Nanobody design against sigma-70

The target was RNA polymerase subunit sigma-70 from Bacteroidia, possibly a single domain of it.

Target sequence: MSNDEFKKRFLSFHPLIYRISYSILENRDDADDVAQEVYIKLWEQRSNLENIRNDEAFVVTMTKNLSIDLLRNNHRKTTSIIENKEMVCENREEERMDARNELSHLMKCMSDLPQAQQEVIRLRHFADLSIREIAETTRQTETNIRQLLSRARRAMKEKLNRNGNEYK

Starting nanobody, numbered sequentially rather than by an antibody scheme: QVQLVESGGGLVQAGGSLRLSCTASGRTFSISAMAWFRQAPGKEREFLATVRWKTGSTYYMDSVKGRFTISRDKGKNTVYLQMDSLKPEDTAVYYCTAMSFGPDLTEYWGQGTQVTVSS

The predicted pose of the binder on its target:
Amino acid sequence: MSNDEFKKRFLSFHPLIYRISYSILENRDDADDVAQEVYIKLWEQRSNLENIRNDEAFVVTMTKNLSIDLLRNNHRKTTSIIENKEMVCENREEERMDARNELSHLMKCMSDLPQAQQEVIRLRHFADLSIREIAETTRQTETNIRQLLSRARRAMKEKLNRNGNEYK
Amino acid sequence: QVQLVESGGGLVQAGGSLRLSCTASGRTFSISAMAWFRQAPGKEREFLATVRWKTGSTYYMDSVKGRFTISRDKGKNTVYLQMDSLKPEDTAVYYCTAMSFGPDLTEYWGQGTQVTVSS
Repeated sequence: MSNDEFKKRFLSFHPLIYRISYSILENRDDADDVAQEVYIKLWEQRSNLENIRNDEAFVVTMTKNLSIDLLRNNHRKTTSIIENKEMVCENREEERMDARNELSHLMKCMSDLPQAQQEVIRLRHFADLSIREIAETTRQTETNIRQLLSRARRAMKEKLNRNGNEYK
Repeated sequence: QVQLVESGGGLVQAGGSLRLSCTASGRTFSISAMAWFRQAPGKEREFLATVRWKTGSTYYMDSVKGRFTISRDKGKNTVYLQMDSLKPEDTAVYYCTAMSFGPDLTEYWGQGTQVTVSS
């Protein structure tokens, strides 16, 4: 694959890559680092890229994986976050976020949440991590993750209901 | 703008070793990675190896893994390719490249240096 073919095929994904990585990392410098690494990996693998049937799906998967890797590395370097002892052991429903517009709306709804709640919502809904994977990534217990998710979902549901009433 | 100048090419016997150097000048602060490519006569350019400028992490194509080593010296803005156990099929023009991921994806290329491996 020539350099011009590479650019023509993949350069237009830059806004998508940035949006996905930022939705997970909520940090511009980290999202820029992920974007750079995505393009370096695509550049390294150019002889194998002709076998890819869906460029967008491939790029999205790579972006998610690299974002999670960076987030795990960040947690290894920082002091552990002290977690609340409040515990609610709840069954869970997965909510799948769809479409890029819904992602932007979700981010607005969670802006008032405490940082720990925002992070677990991002990991659950944007990165598609399981409760166990979130606990490992953030170095917290599964019980605490479930509690954070329950609190975050409740607060976001209340914000969505209020916004709907305001349009009436 | 970034300029790249390769050096260290030449004639070497099969089984021998050669070290290529490539020095970057100009607006080098935006370089995210540097790499080596080669082009044998009548063939397309072939990617060989990369080094991430910030971390020093490397990646190699299977065809050269174990024989070639890419490295960088940030203080000299220089990337190296140590080539060991050279074979006649390694005969090619070797190109240094740099990728900058500023506002646009920008690739910079050196002029190339000839490596000839005789039997």

All structures and effects on binding were computed, and none were measured by experiment.

The first round made replacements T50D and F101H on the binder, and predicted binding went down relative to the starting design. In CDR2, T50 had rested against target W43 and E44 and hydrogen-bonded to E44. Aspartate lost that bond and put a negative charge beside the glutamate, a probable source of repulsion. In CDR3, the more polar H101 met target Q36 instead of Y39 and I40. Either change could have been costly, and the starting design remained the current lead.

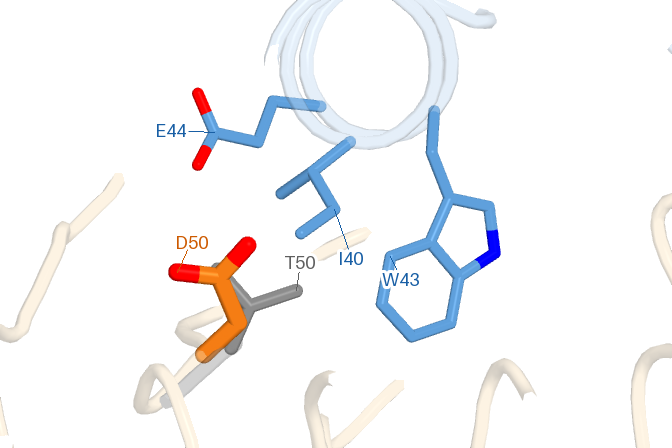
T50D near target I40, W43 and E44, with the old side chain gray, the new one orange and target residues blue. Only one of the repeated predictions is pictured each time, with dashes for its possible hydrogen bonds; the text follows the consensus of the predictions, so the two can differ.

M99E, F101V and E107L, all in CDR3, were predicted to be strongly unfavorable for binding. M99 had lain against target W43, F101 had covered Y39 and I40, and E107 had hydrogen-bonded to N3 and W43. The variant had no reliable pose, so its contacts were unknown. Adding charge beside a hydrophobic patch, shrinking an aromatic side chain and removing a hydrogen-bond acceptor were all plausible causes.

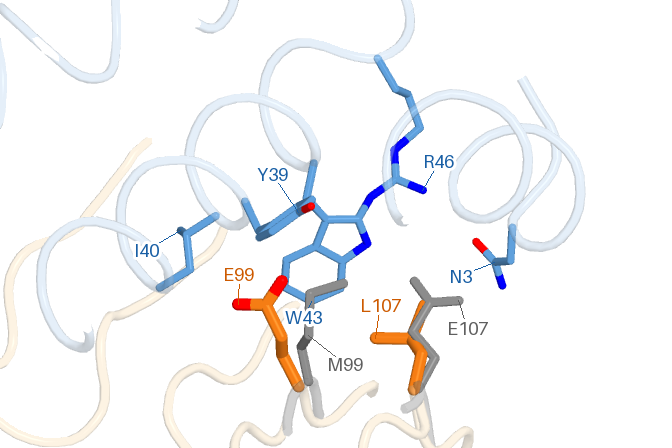
E107L and M99E overlaid on the earlier pose, near target N3, Y39, I40, W43 and R46.

The modelled outcome of A35I, T50S and E107Y was a large loss of binding. Despite its greater size, I35 in CDR1 only grazed target W43, which alanine had sat against. S50 kept the hydrogen bond to target E44 but lost threonine's packing, while Y107 touched N3 and W43 without glutamate's hydrogen bonds. The pose shifted, pulling binder F101 off target I40 and loosening binder L105 from K7, which suggested that the new shapes fitted poorly.

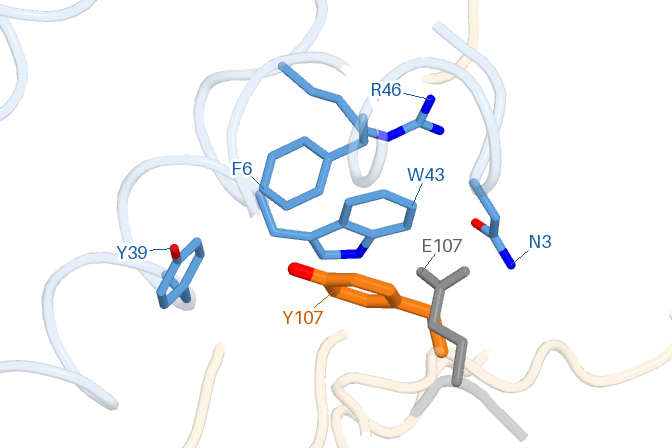
E107Y with target N3, F6, Y39, W43 and R46.

After R52H and L105Y, the binder showed a large loss in predicted affinity. R52 in CDR2 had formed salt bridges with target E37 and E44 and leaned on I40. Histidine, shorter and mostly uncharged, was unlikely to do the same. L105 in CDR3 had nestled among target F6, K7 and L11, where tyrosine may have been too bulky. No dependable pose emerged to distinguish these explanations.

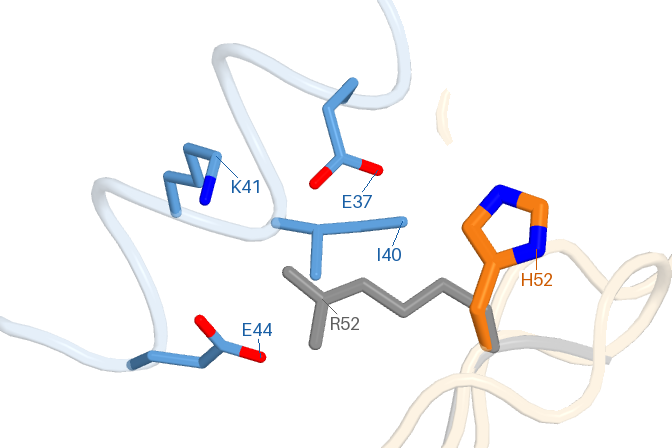
R52H overlaid on the earlier pose, near target E37, I40, K41 and E44.

For the A33V and T106Y variant, predicted binding improved, and it became the current lead. Valine in CDR1 kept alanine's contact with target I40 and offered it more hydrophobic surface. T106 in CDR3 had brushed target K7, whereas Y106 had no stable contact. Around target W43, binder F47 and F101 gained contacts, while A35 lost its packing and E107 its hydrogen bond. A better fit over I40 and W43 was a reasonable inference, though neither replacement was tested alone.

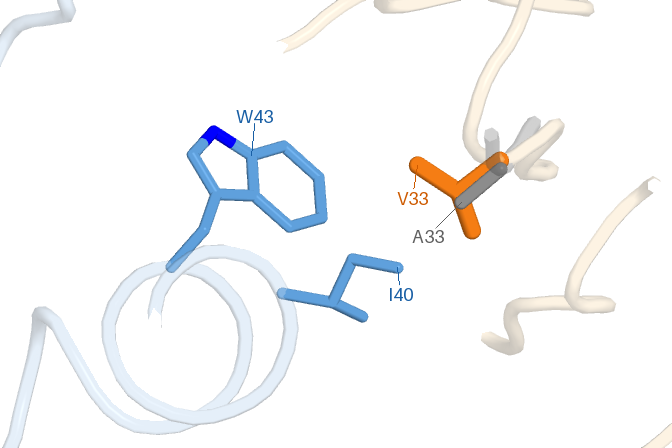
A33V with target I40 and W43.

Next came M99L and P103E in CDR3, and computed binding rose over the current lead. Leucine lay against target W43 as methionine had, and position 103 only skimmed target L11 before and after. The contacts therefore did not explain the gain, although the less flexible leucine may have suited the indole ring. Both replacements were carried forward.

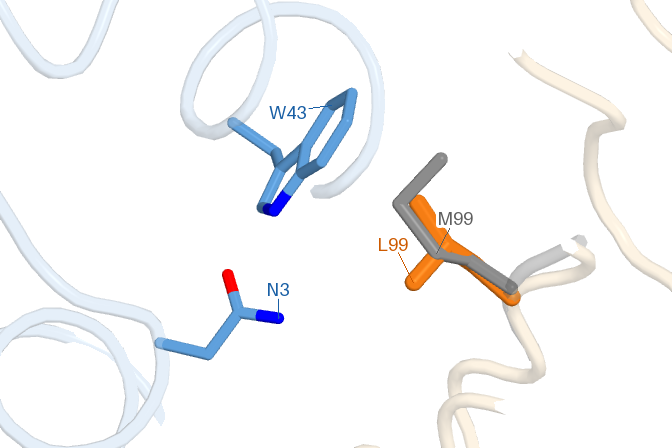
M99L with target N3 and W43.

R52N and Y59Q in CDR2 were predicted to be highly unfavorable for binding, and the variant could not be placed with confidence. Asparagine lacked the length and charge with which R52 had paired with target E37 and E44. Glutamine removed the Y59 ring that had rested on target E44 and the hydroxyl available for hydrogen bonding, where Y59 had bonded to Q45. Both changes probably weakened the hold on this polar patch.

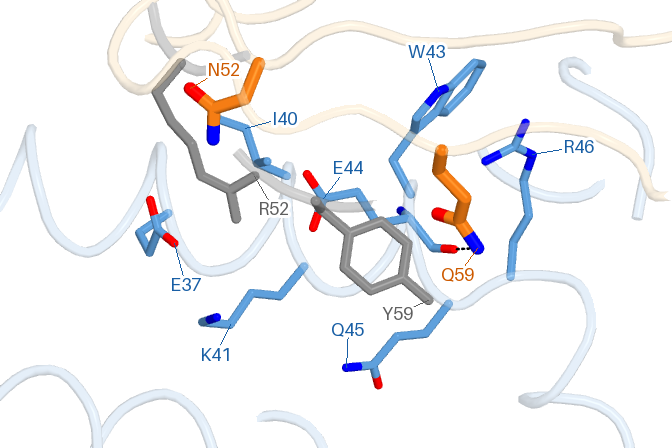
R52N and Y59Q with target residues including E37, E44 and Q45.

The computed outcome of A35Y, R52Y and L99I was a steep loss of binding, with no trustworthy pose. A35 had been only lightly touching target W43, but that did not guarantee room for a tyrosine. Y52 could not form arginine's salt bridges to target E37 and E44, and I99 moved the branch point of a side chain that had lain against W43. Their separate effects could not be told apart.

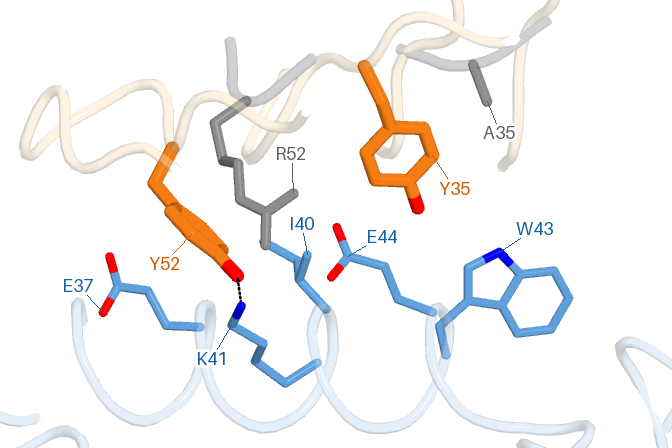
R52Y and A35Y with target E37, I40, K41, W43 and E44.

After F29S and V33I in CDR1, the binder was about level with the current lead in predicted affinity. Position 29 had no steady target contact as either residue. Isoleucine kept valine's contact with target I40 and also reached W43. That extra reach may have been worth little, or F29S may have offset it. The pair was not kept.

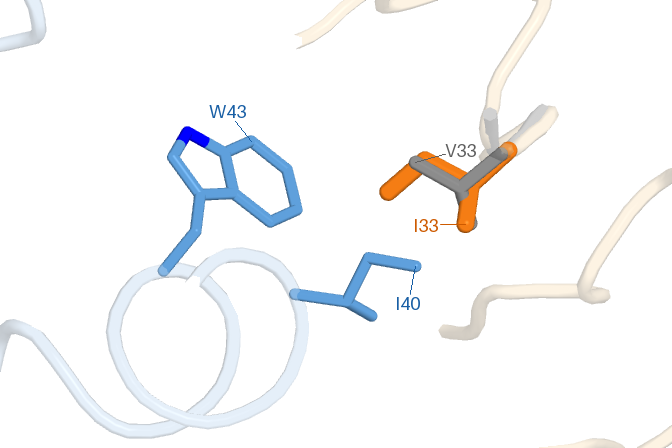
V33I with target I40 and W43.

For the variant with V33I, M34I and S100E, modelled binding improved, making it the current lead. I33 again spanned target I40 and W43, where valine had met only I40. Positions 34 in CDR1 and 100 in CDR3 made no lasting target contact before or after, and binder K54 lost its salt bridge to target D33. Since V33I had also appeared in the previous, neutral round, the difference probably lay in the accompanying replacements, perhaps through loop shape. The contacts did not settle it.

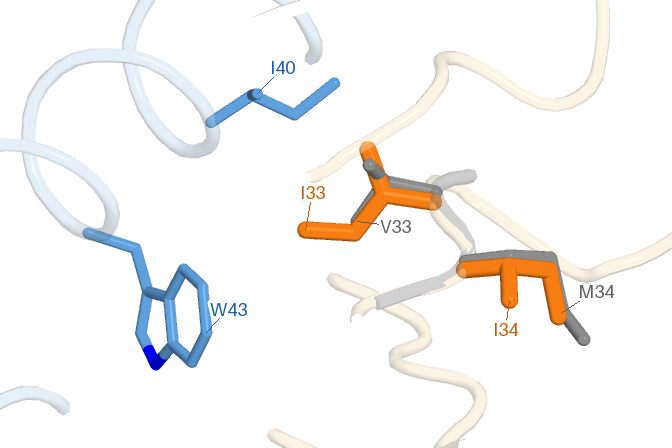
V33I and M34I with target I40 and W43.

With S32V and R52Y on the binder, predicted binding fell far below the current lead, and no credible pose was found. Valine removed the hydroxyl of S32, a CDR1 residue that had hydrogen-bonded to target Q36. Tyrosine again removed the positive charge between target E37 and E44. Arginine's closeness to the like-charged target K41 might have looked like a flaw, but any relief from removing it did not rescue the variant.

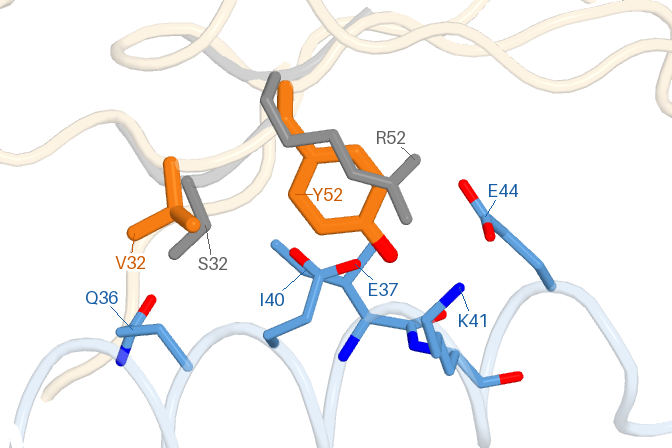
R52Y and S32V overlaid on the earlier pose, near target Q36, E37, I40, K41 and E44.

R52S and F101M were sharply unfavorable for modelled binding and also left the pose uncertain. Serine was uncharged and probably too short to reach target E37 and E44. In the current lead, F101 touched target F6, Y39, I40 and W43, and its backbone hydrogen-bonded to Q36. Methionine remained hydrophobic but lacked a flat ring for this largely aromatic patch.

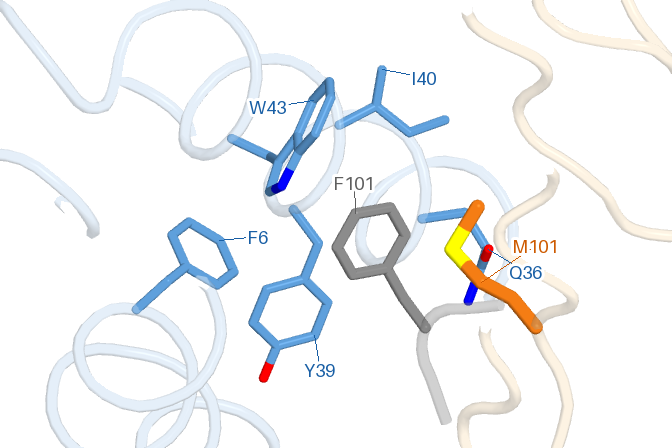
F101M overlaid on the earlier pose, near target F6, Q36, Y39, I40 and W43.

The predicted outcome of S32N and F101L was a large loss of binding. Asparagine could form hydrogen bonds in principle, but it was larger than the serine that had bonded to target Q36. Leucine offered less surface than phenylalanine to target F6, Y39, I40 and W43. Without a reliable pose, both explanations remained tentative.

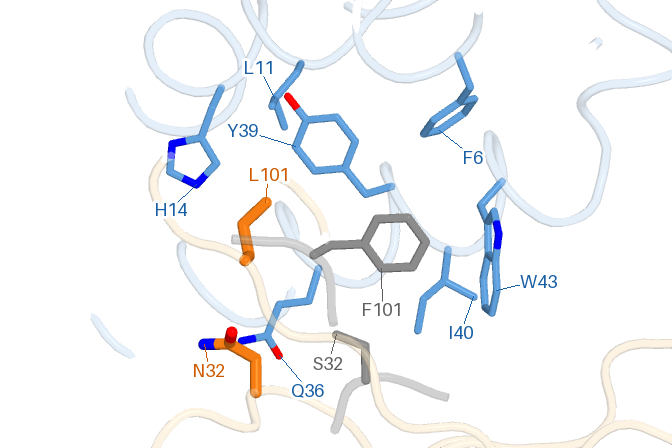
F101L and S32N with target residues including F6, Q36, Y39, I40 and W43.

After F101L and D104S, the binder showed a loss in computed affinity. L101 kept the backbone bond to target Q36 and the contacts with Y39, I40 and W43, but no longer reached F6. In the same loop, S104 gave up aspartate's salt bridge to target K7 and just brushed L11. New contacts from binder E103 to target H14 and from binder L105 to target F6 did not compensate. Because F101L allowed a pose here, S32N had probably contributed to the previous round's larger loss.

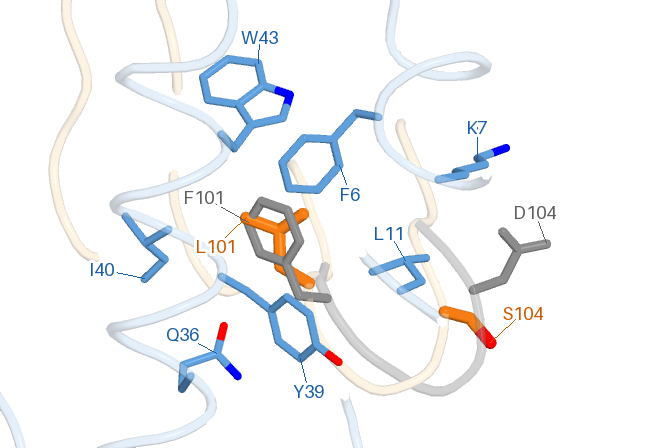
F101L and D104S with target residues including F6, K7, L11, Y39 and W43.

For the F101V and G102V variant, predicted binding deteriorated. V101 stayed with target Q36 and Y39 but lost F6, I40 and W43. Glycine had grazed target L11, whereas V102 had no steady contact and may have restricted the CDR3 backbone. Binder R52 also left target I40, and binder L105 and E107 loosened from N3. Gains at binder K54 and L105 apparently did not make up for the thinner cover of the hydrophobic patch.

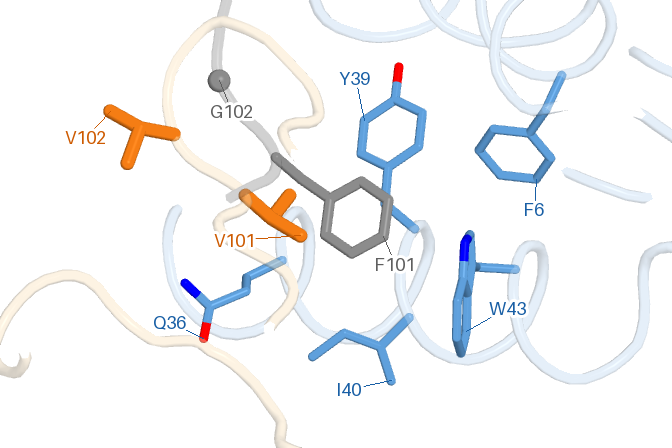
F101V and G102V with target F6, Q36, Y39, I40 and W43.

With L105K and E107D on the binder, expected binding dropped steeply, and the complex had no dependable pose. L105 had lain along target N3 and K7, so lysine would have brought a positive charge near K7. Aspartate kept the charge of E107 but may have been too short to preserve its hydrogen bond to target N3.

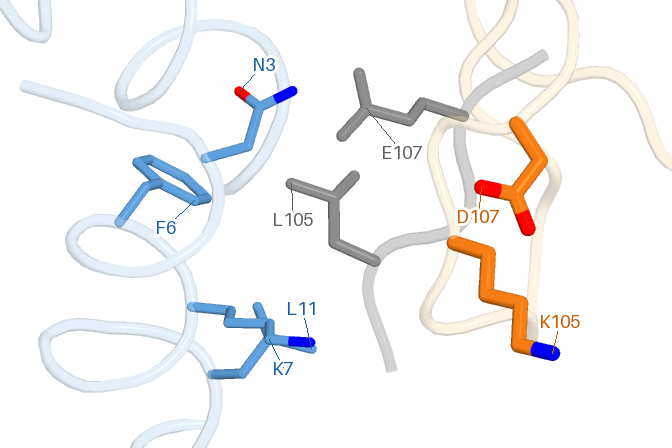
L105K and E107D overlaid on the earlier pose, near target N3, F6, K7 and L11.

I33A and L99M, which restored the starting residues at those positions, were predicted to be strongly unfavorable for binding. A33 still touched target I40 but no longer W43, while M99 met W43 as leucine had. Binder F101 lost target F6 and its backbone bond to Q36. Binder K54 regained target D33, and binder L105 moved from target N3 toward F6 and L11. The result suggested that I33, L99 or both helped seat the neighboring CDR3 residues.

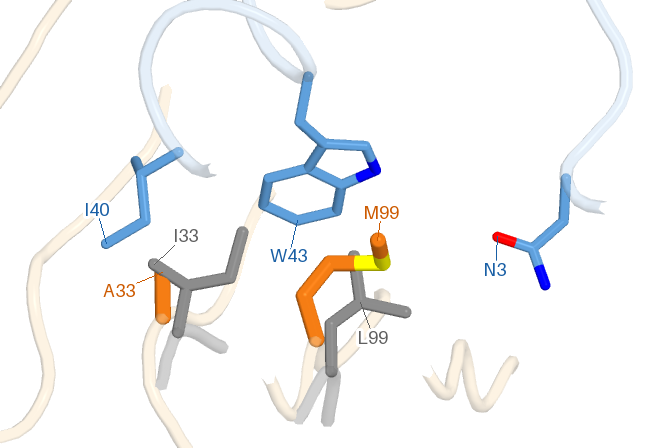
I33A and L99M with target N3, I40 and W43.

The best design overall came from the tenth round and carried A33I, M34I, M99L, S100E, P103E and T106Y. Its predicted binding was far better than the start's, and its interface was modelled with confidence.

Final sequence: QVQLVESGGGLVQAGGSLRLSCTASGRTFSISIIAWFRQAPGKEREFLATVRWKTGSTYYMDSVKGRFTISRDKGKNTVYLQMDSLKPEDTAVYYCTALEFGEDLYEYWGQGTQVTVSS

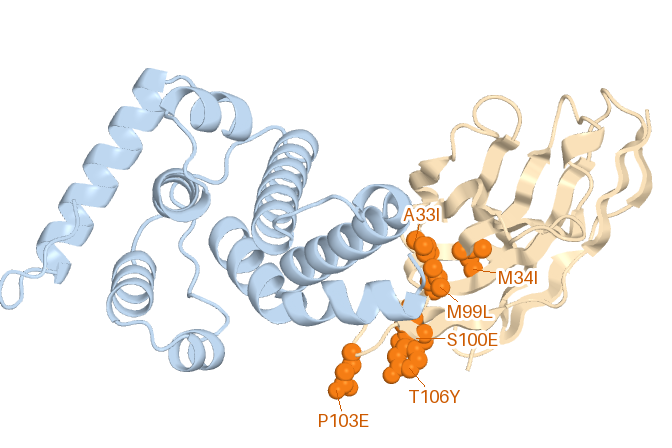
The final complex, with the target pale blue, the binder pale orange and side chains that differ from the start as orange spheres.

Overall, the predictions favored a close hydrophobic fit over the target's helical patch of Y39, I40 and W43. On the binder, that meant branched aliphatic residues at 33 and 99, a small alanine at 35, the framework rings F37 and F47, and a phenylalanine at 101 that also reached target F6. Around this patch they favored binder R52 between target E37 and E44, with T50 hydrogen-bonding to E44, Y59 to Q45 and S32 to Q36. Near the target's N-terminus, they favored binder D104 paired with K7, L105 alongside it, and E107 reaching N3.

The predictions disfavored every variant that replaced binder R52 or F101, as well as those that enlarged A35, put an acid beside target E44 or put a lysine near target K7. Because replacements were always made in groups, these preferences were inferences about individual positions, and the roles of binder I34, E100, E103 and Y106 remained unexplained.